Engineer: The target is an ASCH domain-containing protein from Bacillota, with this sequence: MKLWDAPFNSIKNGSKTIEMRLNDEKRSTIKVNDVIVFTNISTGDKIKTKVDNLYKYKTFEELYNNHDKISIGYKIDETASFEDMYNYYSKEDIDKYGVVGIEVRVI

The starting minibinder has this sequence: HLSLKQKEVLKPFSILEGLIKDAKKNPKLKKIFLENALKAQSLFKKYPEELKPLEVEFAKFERAMSYIYDGDF

Computed backbone of the complex, before any changes:
């Protein structure tokens, strides 16, 4: 999976533990104990992670209500808003697939 | 009042924020996002104190970059 430098480094240092995506056909195949390799888009660096948990919800609002903002990748001085995810995904696709929080740990 | 460096960083964010979903399907838009993200990253390294007030806006853009490559699982 490809991440920009800041979210990549946040997973690498352990502050970000939850990757948020649609539970689409590709993501729905992910299982606990799977290995996910993240690639830093800006550097080409790679890290290996293990999936510790999968948290499935109908909406990003539910996901944001169940996980703290640092673990999902916000900075401490930011206000986390589930509405940010509507910039990335349509309401139609969110309603169709639902959402997943993929809990990962560097190995 | 924004400095010249602050204006240079902010100018593309307002335009590109509305194009994130389109960029997933358009290689030209992905390239524009990438070029602007690299430029902003370089400016933050060069002028960290002047651009510190914009760290939150840049963090939003940095997260967006991860989602335009959503299909590259």
């Amino acid at each position: 999976m490809k991440l920009w430098d800041a979210p990549f480094n946040s997973i690498k240092n352990g502050s970000k533990t939850i990757e948020m995506r649609l539970n689409d056909e590709k993501r729905s195949t992910i299982k606990v104990n799977d290995v996910i390799v993240f690639t830093n888009i800006s550097t080409g660096d790679k890290i290996k992670t293990k999936v510790d948990n999968l948290y499935k919800y109908k909406t990003f609002e539910e996901l944001y209500n169940n996980h703290d903002k640092i673990s999902i990748g916000y900075k401490i001085d930011e206000t986390a808003s589930f509405e940010d995810m509507y910039n990335y995904y349509s309401k139609e696709d969110i309603d169709k697939y639902g959402v997943v929080g993929i809990e990962v740990r560097v190995i | 009042h924004l400095s010249l460096k602050q204006k240079e960083v902010l100018k593309p964010f307002s335009i590109l924020e509305g194009l994130i979903k389109d960029a997933k399907k358009n290689p030209k838009l992905k390239k524009i996002f990438l070029e602007n993200a690299l430029k902003a990253q370089s400016l933050f390294k060069k002028y960290p104190e002047e651009l510190k007030p914009l760290e939150v806006e840049f963090a939003k853009f940095e997260r967006a970059m991860s989602y335009i490559y959503d299909g590259d699982f």

Analyst: Every structure and binding effect discussed here is a computational prediction, not a measurement.

Engineer: What does the binder replacement Y69D do?

Analyst: Predicted binding is reduced. Y69, in the binder's third helix, lies against the target's K2 and I41, whereas aspartate finds no lasting partner. A short, charged side chain probably cannot cover the surface that the ring does. The starting sequence remains the working design.

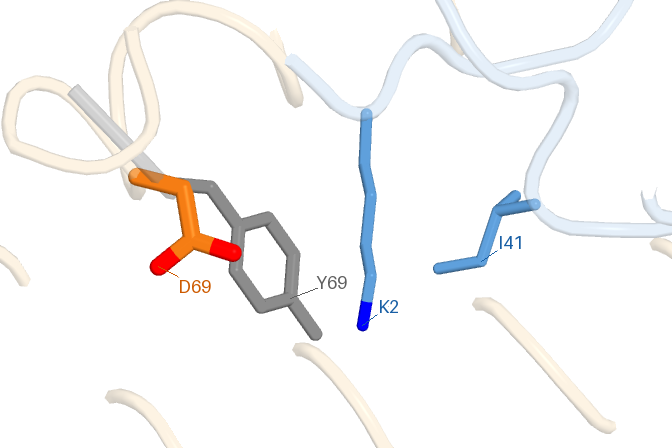
Y69D beside target K2 and I41, with the old side chain gray, the new one orange and target residues blue. Only one of the repeated predictions is pictured each time, with dashes for its possible hydrogen bonds; a bond that most other predictions lack is treated as absent in the text.

Engineer: How about Q41H, in the second helix?

Analyst: It is predicted to diminish binding, so Q41 stays. Glutamine hydrogen-bonds to the target's D5. Histidine touches target D5 and S42 but loses that bond, perhaps because its rigid ring has less freedom to aim a polar group.

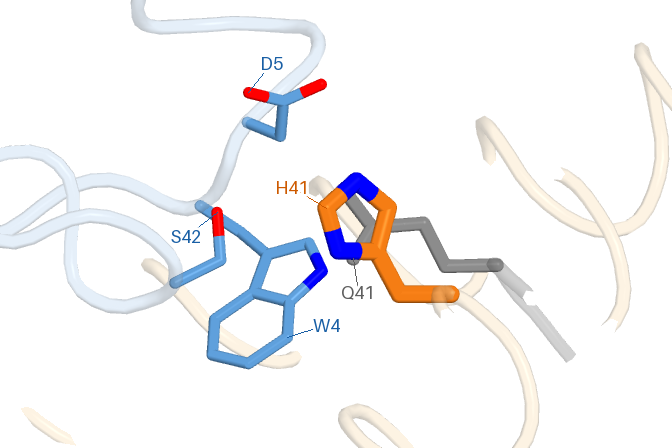
Q41H with target W4, D5 and S42.

Engineer: What happens with L38F and V56N together?

Analyst: Predicted binding is improved, and this candidate becomes the working design. In the second helix, F38 keeps leucine's contact with target W4 and also reaches S42. In the third, N56 still touches target E78, while its amide adds hydrogen bonds to target K75 and the D77 backbone, which valine's side chain cannot make. Either replacement could account for the gain.

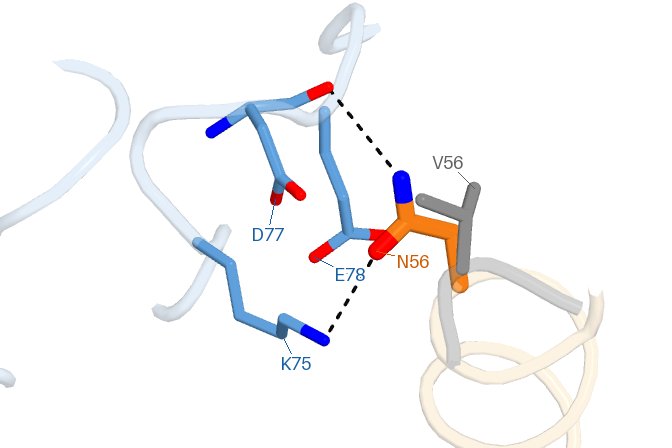
V56N with target K75, D77 and E78.

Engineer: And a candidate with K21Y, E55D, E62H and F73Y?

Analyst: Predicted binding is greatly reduced, and none is kept. The shorter D55 gives up a salt bridge to target K75. However, Y21 adds a hydrogen bond to the target's Y89 backbone, H62 retains target W4 and A6 while reaching P7, and Y73 stays against target K26. These contacts do not explain so large a loss.

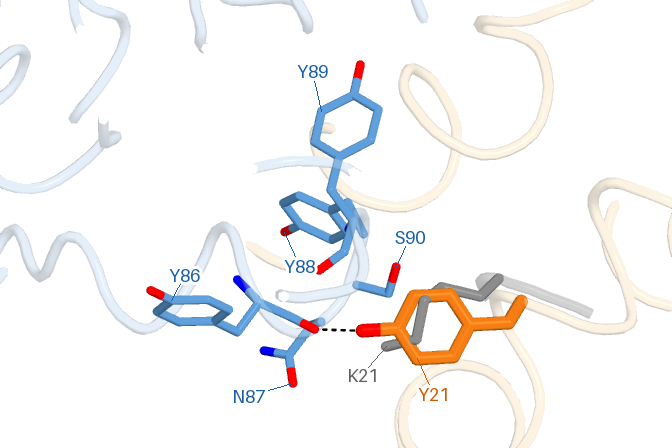
K21Y with the target stretch from Y86 to S90.

Engineer: What about L29A, F38L, N56V and S66N?

Analyst: That set is predicted to diminish binding and is dropped. The two reversions remove the contact with target S42 and the hydrogen bonds to K75 and D77. Binder position 66 trades target L3 and a bond to the W4 backbone for P7 and a bond to E19, while position 29 has no stable contact either way. Undoing the earlier gain plausibly contributes, but the effect of S66N cannot be separated.

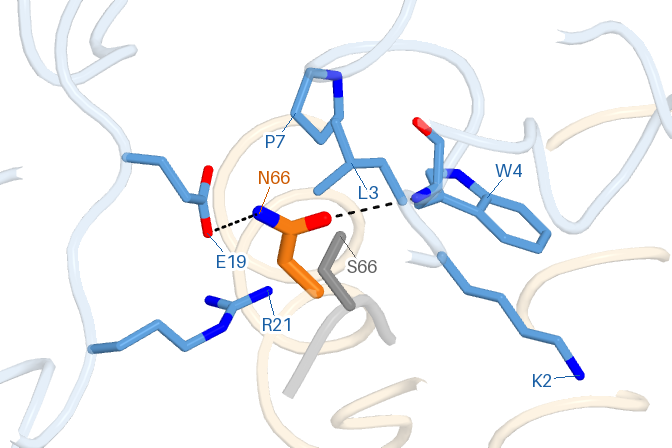
S66N with target L3, W4, P7 and E19.

Engineer: How does Y67V fare alone?

Analyst: Predicted binding is sharply reduced, so tyrosine stays. From the third helix, Y67 nestles among target R21, M85, Y88 and Y89 and hydrogen-bonds to the M20 backbone. Valine keeps only Y89, and binder K21 loses contacts too. The pocket seems to need a long aromatic side chain with a polar tip.

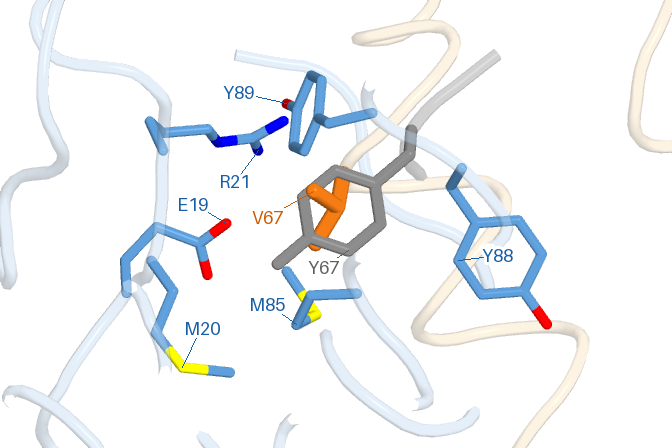
Y67V among target M20, R21, M85, Y88 and Y89.

Engineer: What comes of E17Q, A37M, M65V and S66E?

Analyst: Together they are predicted to boost binding, and all four enter the working design. E66 loses serine's bond to the target's W4 backbone but forms salt bridges with K16 and R21, despite the target's acidic E19 nearby. M37 and V65 both remain against target W4, and Q17 loses a hydrogen bond to target N87. The new charge pairing is a plausible cause, but the whole binder also shifts, and no replacement is isolated.

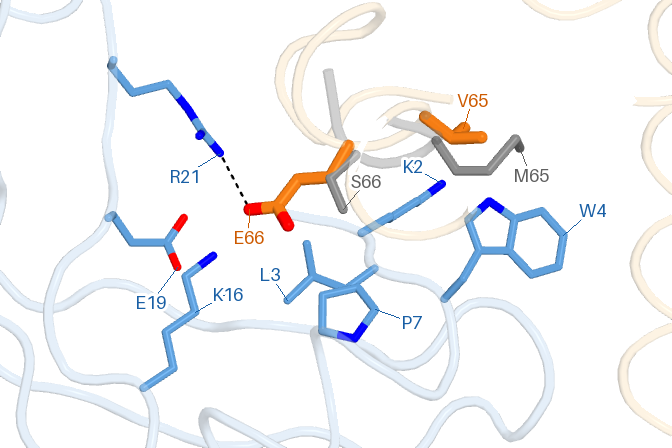
S66E and M65V with target W4, K16, E19 and R21.

Engineer: What does E55D do by itself?

Analyst: Predicted binding is improved, and D55 is carried forward. The local contacts do not explain this, since a salt bridge from the third helix to target K75 dwindles to a graze. The benefit may be indirect: binder N56 regains its hydrogen bond to K75, while binder I20 and L34 meet target Y88 and I41, respectively. E55D was also in an earlier losing group, so a group's result need not hold for each member.

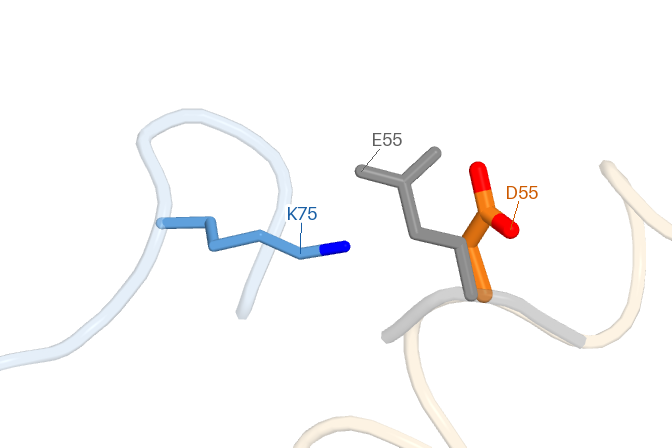
E55D beside target K75.

Engineer: How about Q41F, E66Q, Y67M and D70Y?

Analyst: Predicted binding is greatly reduced, and the working design stands. This candidate cannot be placed reliably on the target, so its contacts are unknown. It removes the pocket-filling Y67 ring and the charges that paired with target R21 and R27, which could reasonably unseat the binder.

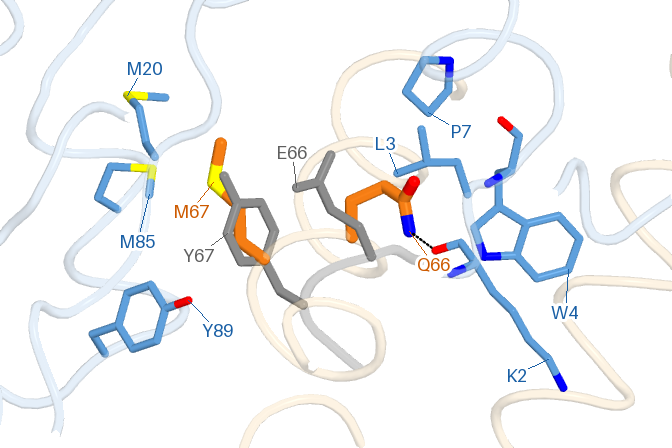
E66Q and Y67M with target L3, W4, M20, M85 and Y89.

Engineer: And F38R, R63P, D72S and F73I?

Analyst: They are predicted to diminish binding substantially, so none is retained. R38 still touches target W4 and adds backbone bonds at target I41 and S42, but P63 loses arginine's contact with target Y74 and its salt bridge to E78. Proline may also distort the third helix. In the binder's tail, S72 loses the salt bridge to target K2, and I73 lets go of target M1, K26 and R27. Any of these losses could matter.

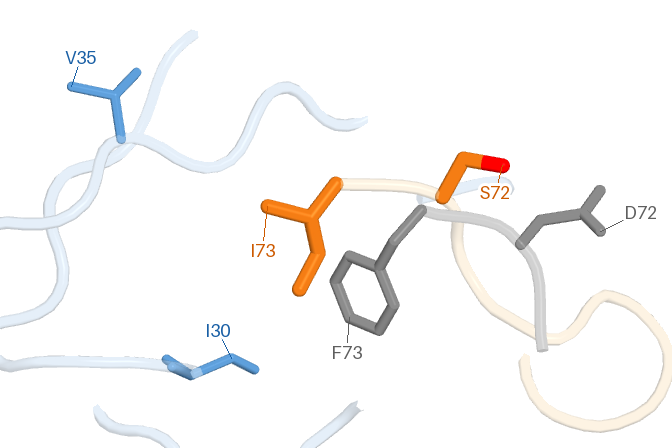
F73I and D72S with target I30 and V35, the old binder laid onto the new pose.

Engineer: What follows from Q41M, F58W, E62D and E66R?

Analyst: Predicted binding is much reduced, and the candidate is set aside. M41 and D62 still touch target W4, which position 58 only brushes before and after. R66 swaps the salt bridge with target R21 for one with E19 and sits near the target's positive K16. Binder Y67 also loses its bond to the target's M20 backbone. The charge reversal is a likely contributor, though it is not isolated.

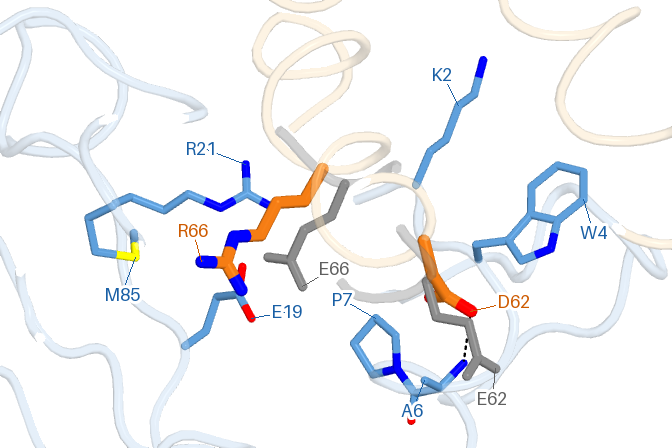
E66R and E62D with target W4, A6, E19 and R21.

Engineer: What about A59S, Y69S, D70L and D72L?

Analyst: This candidate is predicted to diminish binding greatly and is not kept. The serines hydrogen-bond to target K75 and the K2 backbone, but the Y69 ring is gone and neither leucine holds a contact. D70 had formed salt bridges with target R21 and R27 and a hydrogen bond with Y89, while D72 had paired with target K2. This basic patch probably has little use for nonpolar side chains in place of those acids.

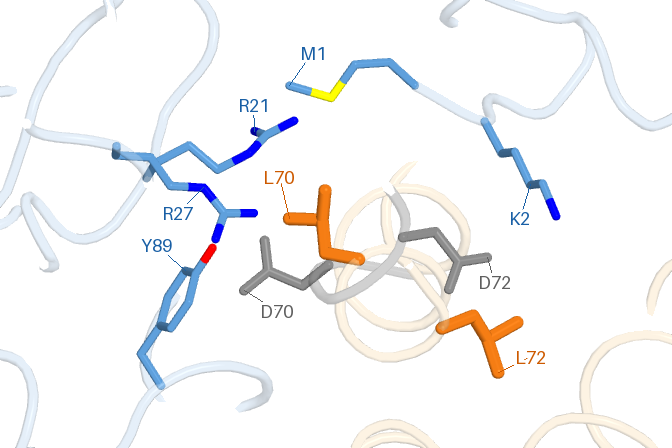
D70L and D72L with target K2, R21, R27 and Y89.

Engineer: How do K11S and G71N fare?

Analyst: Predicted binding is essentially unchanged, so the working design stays as it is. Binder position 11 has no persistent target contact with either residue. Position 71, in the tail, bonds to target K26 through its own backbone, which asparagine does just as glycine does.

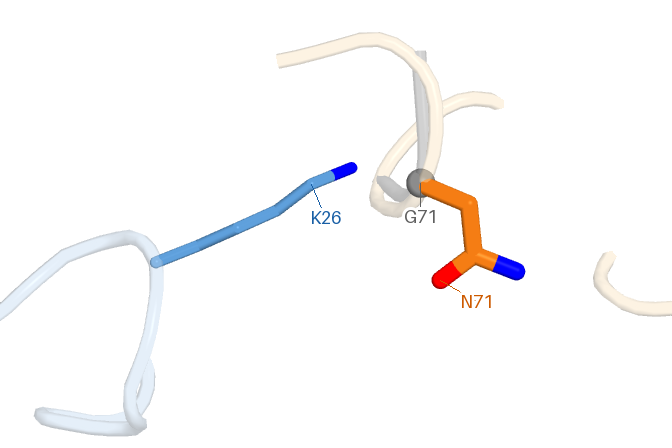
G71N beside target K26.

Engineer: What does K45E do?

Analyst: It leaves predicted binding about the same and is not adopted. Neither lysine nor glutamate holds on to the target from this second-helix position in the current pose, which probably explains why reversing the charge matters little.

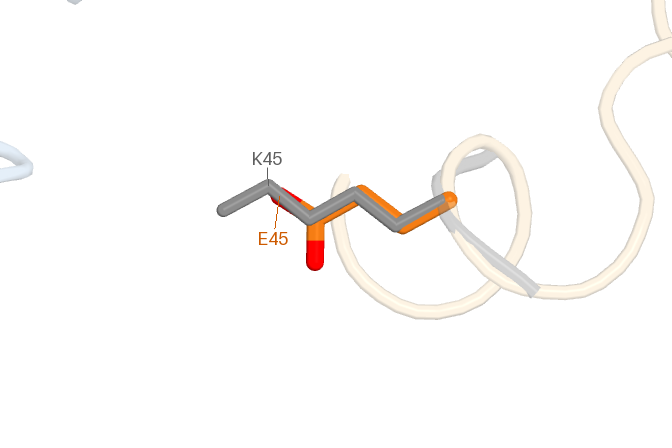
K45E, with no target residue close enough to be drawn.

Engineer: And D70E?

Analyst: Predicted binding is roughly unchanged, and D70 stays. Glutamate preserves the salt bridges to target R21 and R27 and the hydrogen bond to target Y89. The binder's tail appears to accommodate the extra length, suggesting that the carboxylate matters more than its exact reach.

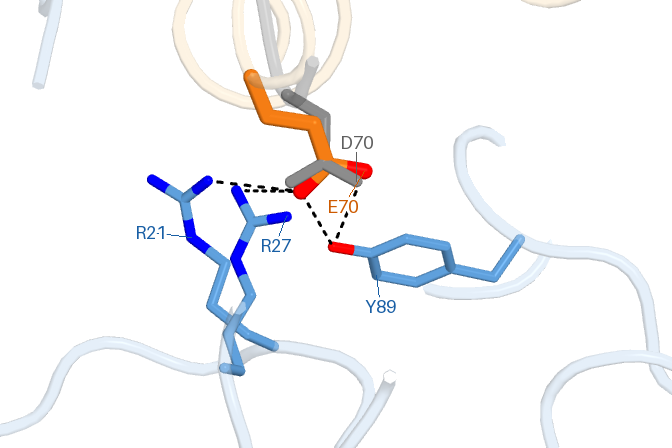
D70E with target R21, R27 and Y89.

Engineer: What happens with E66F?

Analyst: Predicted binding is strongly reduced, so E66 remains. Phenylalanine touches the target's P7, E19 and F38 but forfeits the salt bridge to R21. Meanwhile, the binder's own F38 and V65 come away from target W4. The bulky ring seems to gain its contacts at the expense of both charge pairing and the neighboring fit.

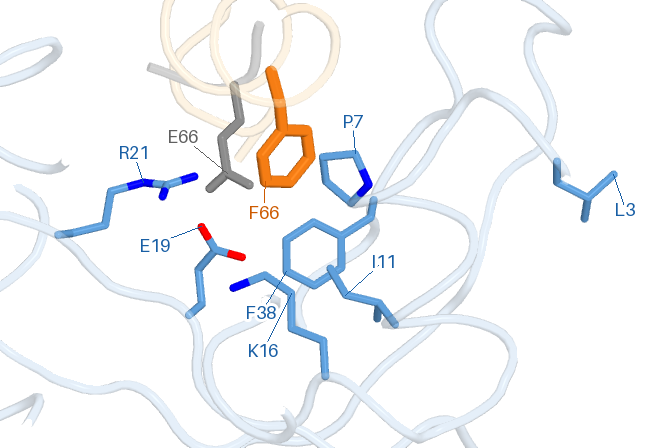
E66F with target P7, E19, R21 and F38.

Engineer: How about P27K?

Analyst: Predicted binding is effectively unchanged, and proline stays. Neither residue engages the target from this spot in the second helix. Binder Y67 loses its hydrogen bond to the target's M20 backbone, hinting that this bond matters less than the ring's fit.

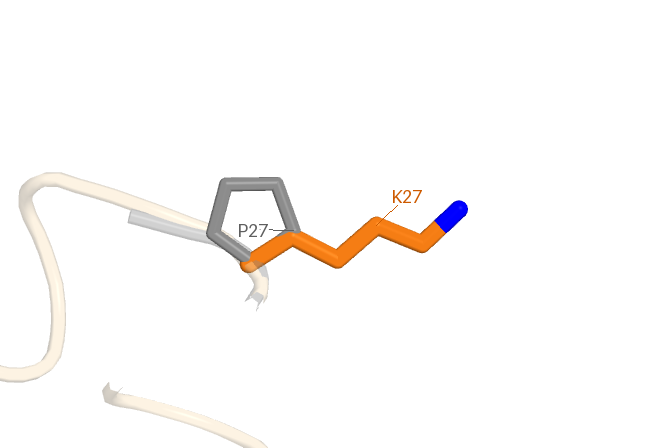
P27K, with no target residue near enough to show.

Engineer: What do E62R and D72I do together?

Analyst: They are predicted to diminish binding severely, and neither is kept. No dependable bound arrangement emerges, so only the old contacts offer clues. E62 rested against target W4 and P7, where arginine may fit poorly, and isoleucine cannot replace the salt bridge from D72 to target K2. Their separate effects are unknown.

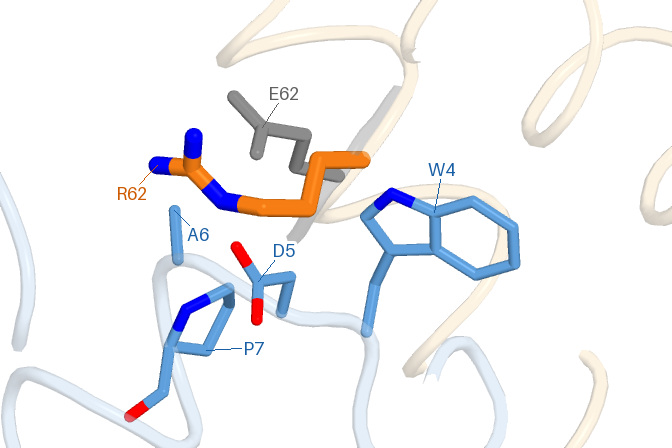
E62R with target W4, D5, A6 and P7, the variant laid onto the earlier design's pose.

Engineer: Which design is best overall?

Analyst: It is the working design carrying E17Q, A37M, L38F, E55D, V56N, M65V and S66E. Its predicted binding is greatly improved over the start, and its interface is modelled with confidence. Its sequence is: HLSLKQKEVLKPFSILQGLIKDAKKNPKLKKIFLENMFKAQSLFKKYPEELKPLDNEFAKFERAVEYIYDGDF

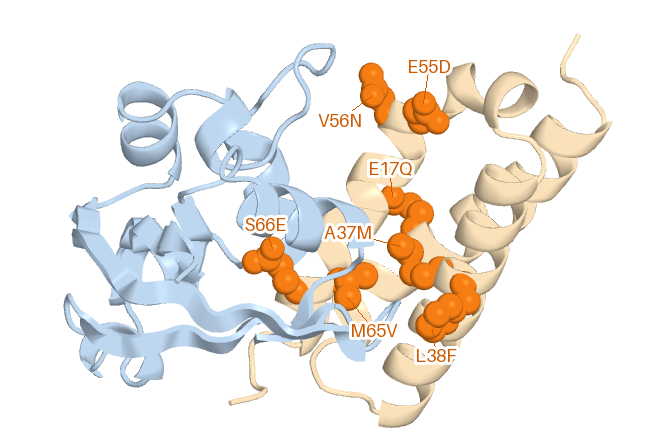
The whole final complex, with the target pale blue, the binder pale orange and side chains that differ from the start as orange spheres.

Engineer: So what does this target want from a binder?

Analyst: The predictions favor an interface centered on the binder's third helix and tail. Single replacements support tyrosine at 67 for the pocket lined by target R21, M85, Y88 and Y89, and tyrosine at 69 against target K2 and I41. Acids suit the target's basic residues: glutamate at 66 for R21, either acid at 70 for R21 and R27, and, less certainly, aspartate at 72 for K2.

The favored design also surrounds target W4 with nonpolar side chains at binder positions 34, 37, 38 and 65, alongside Q41 and E62. Facing target K75 and E78, it uses N56 and R63, though their support comes only from grouped replacements, and it prefers aspartate to glutamate at 55. The predictions argue against shrinking the rings at 67 and 69, putting histidine at 41 or a bulky ring at 66. They more tentatively disfavor a positive charge at 62 or 66, proline at 63, and stripping the acids from the tail.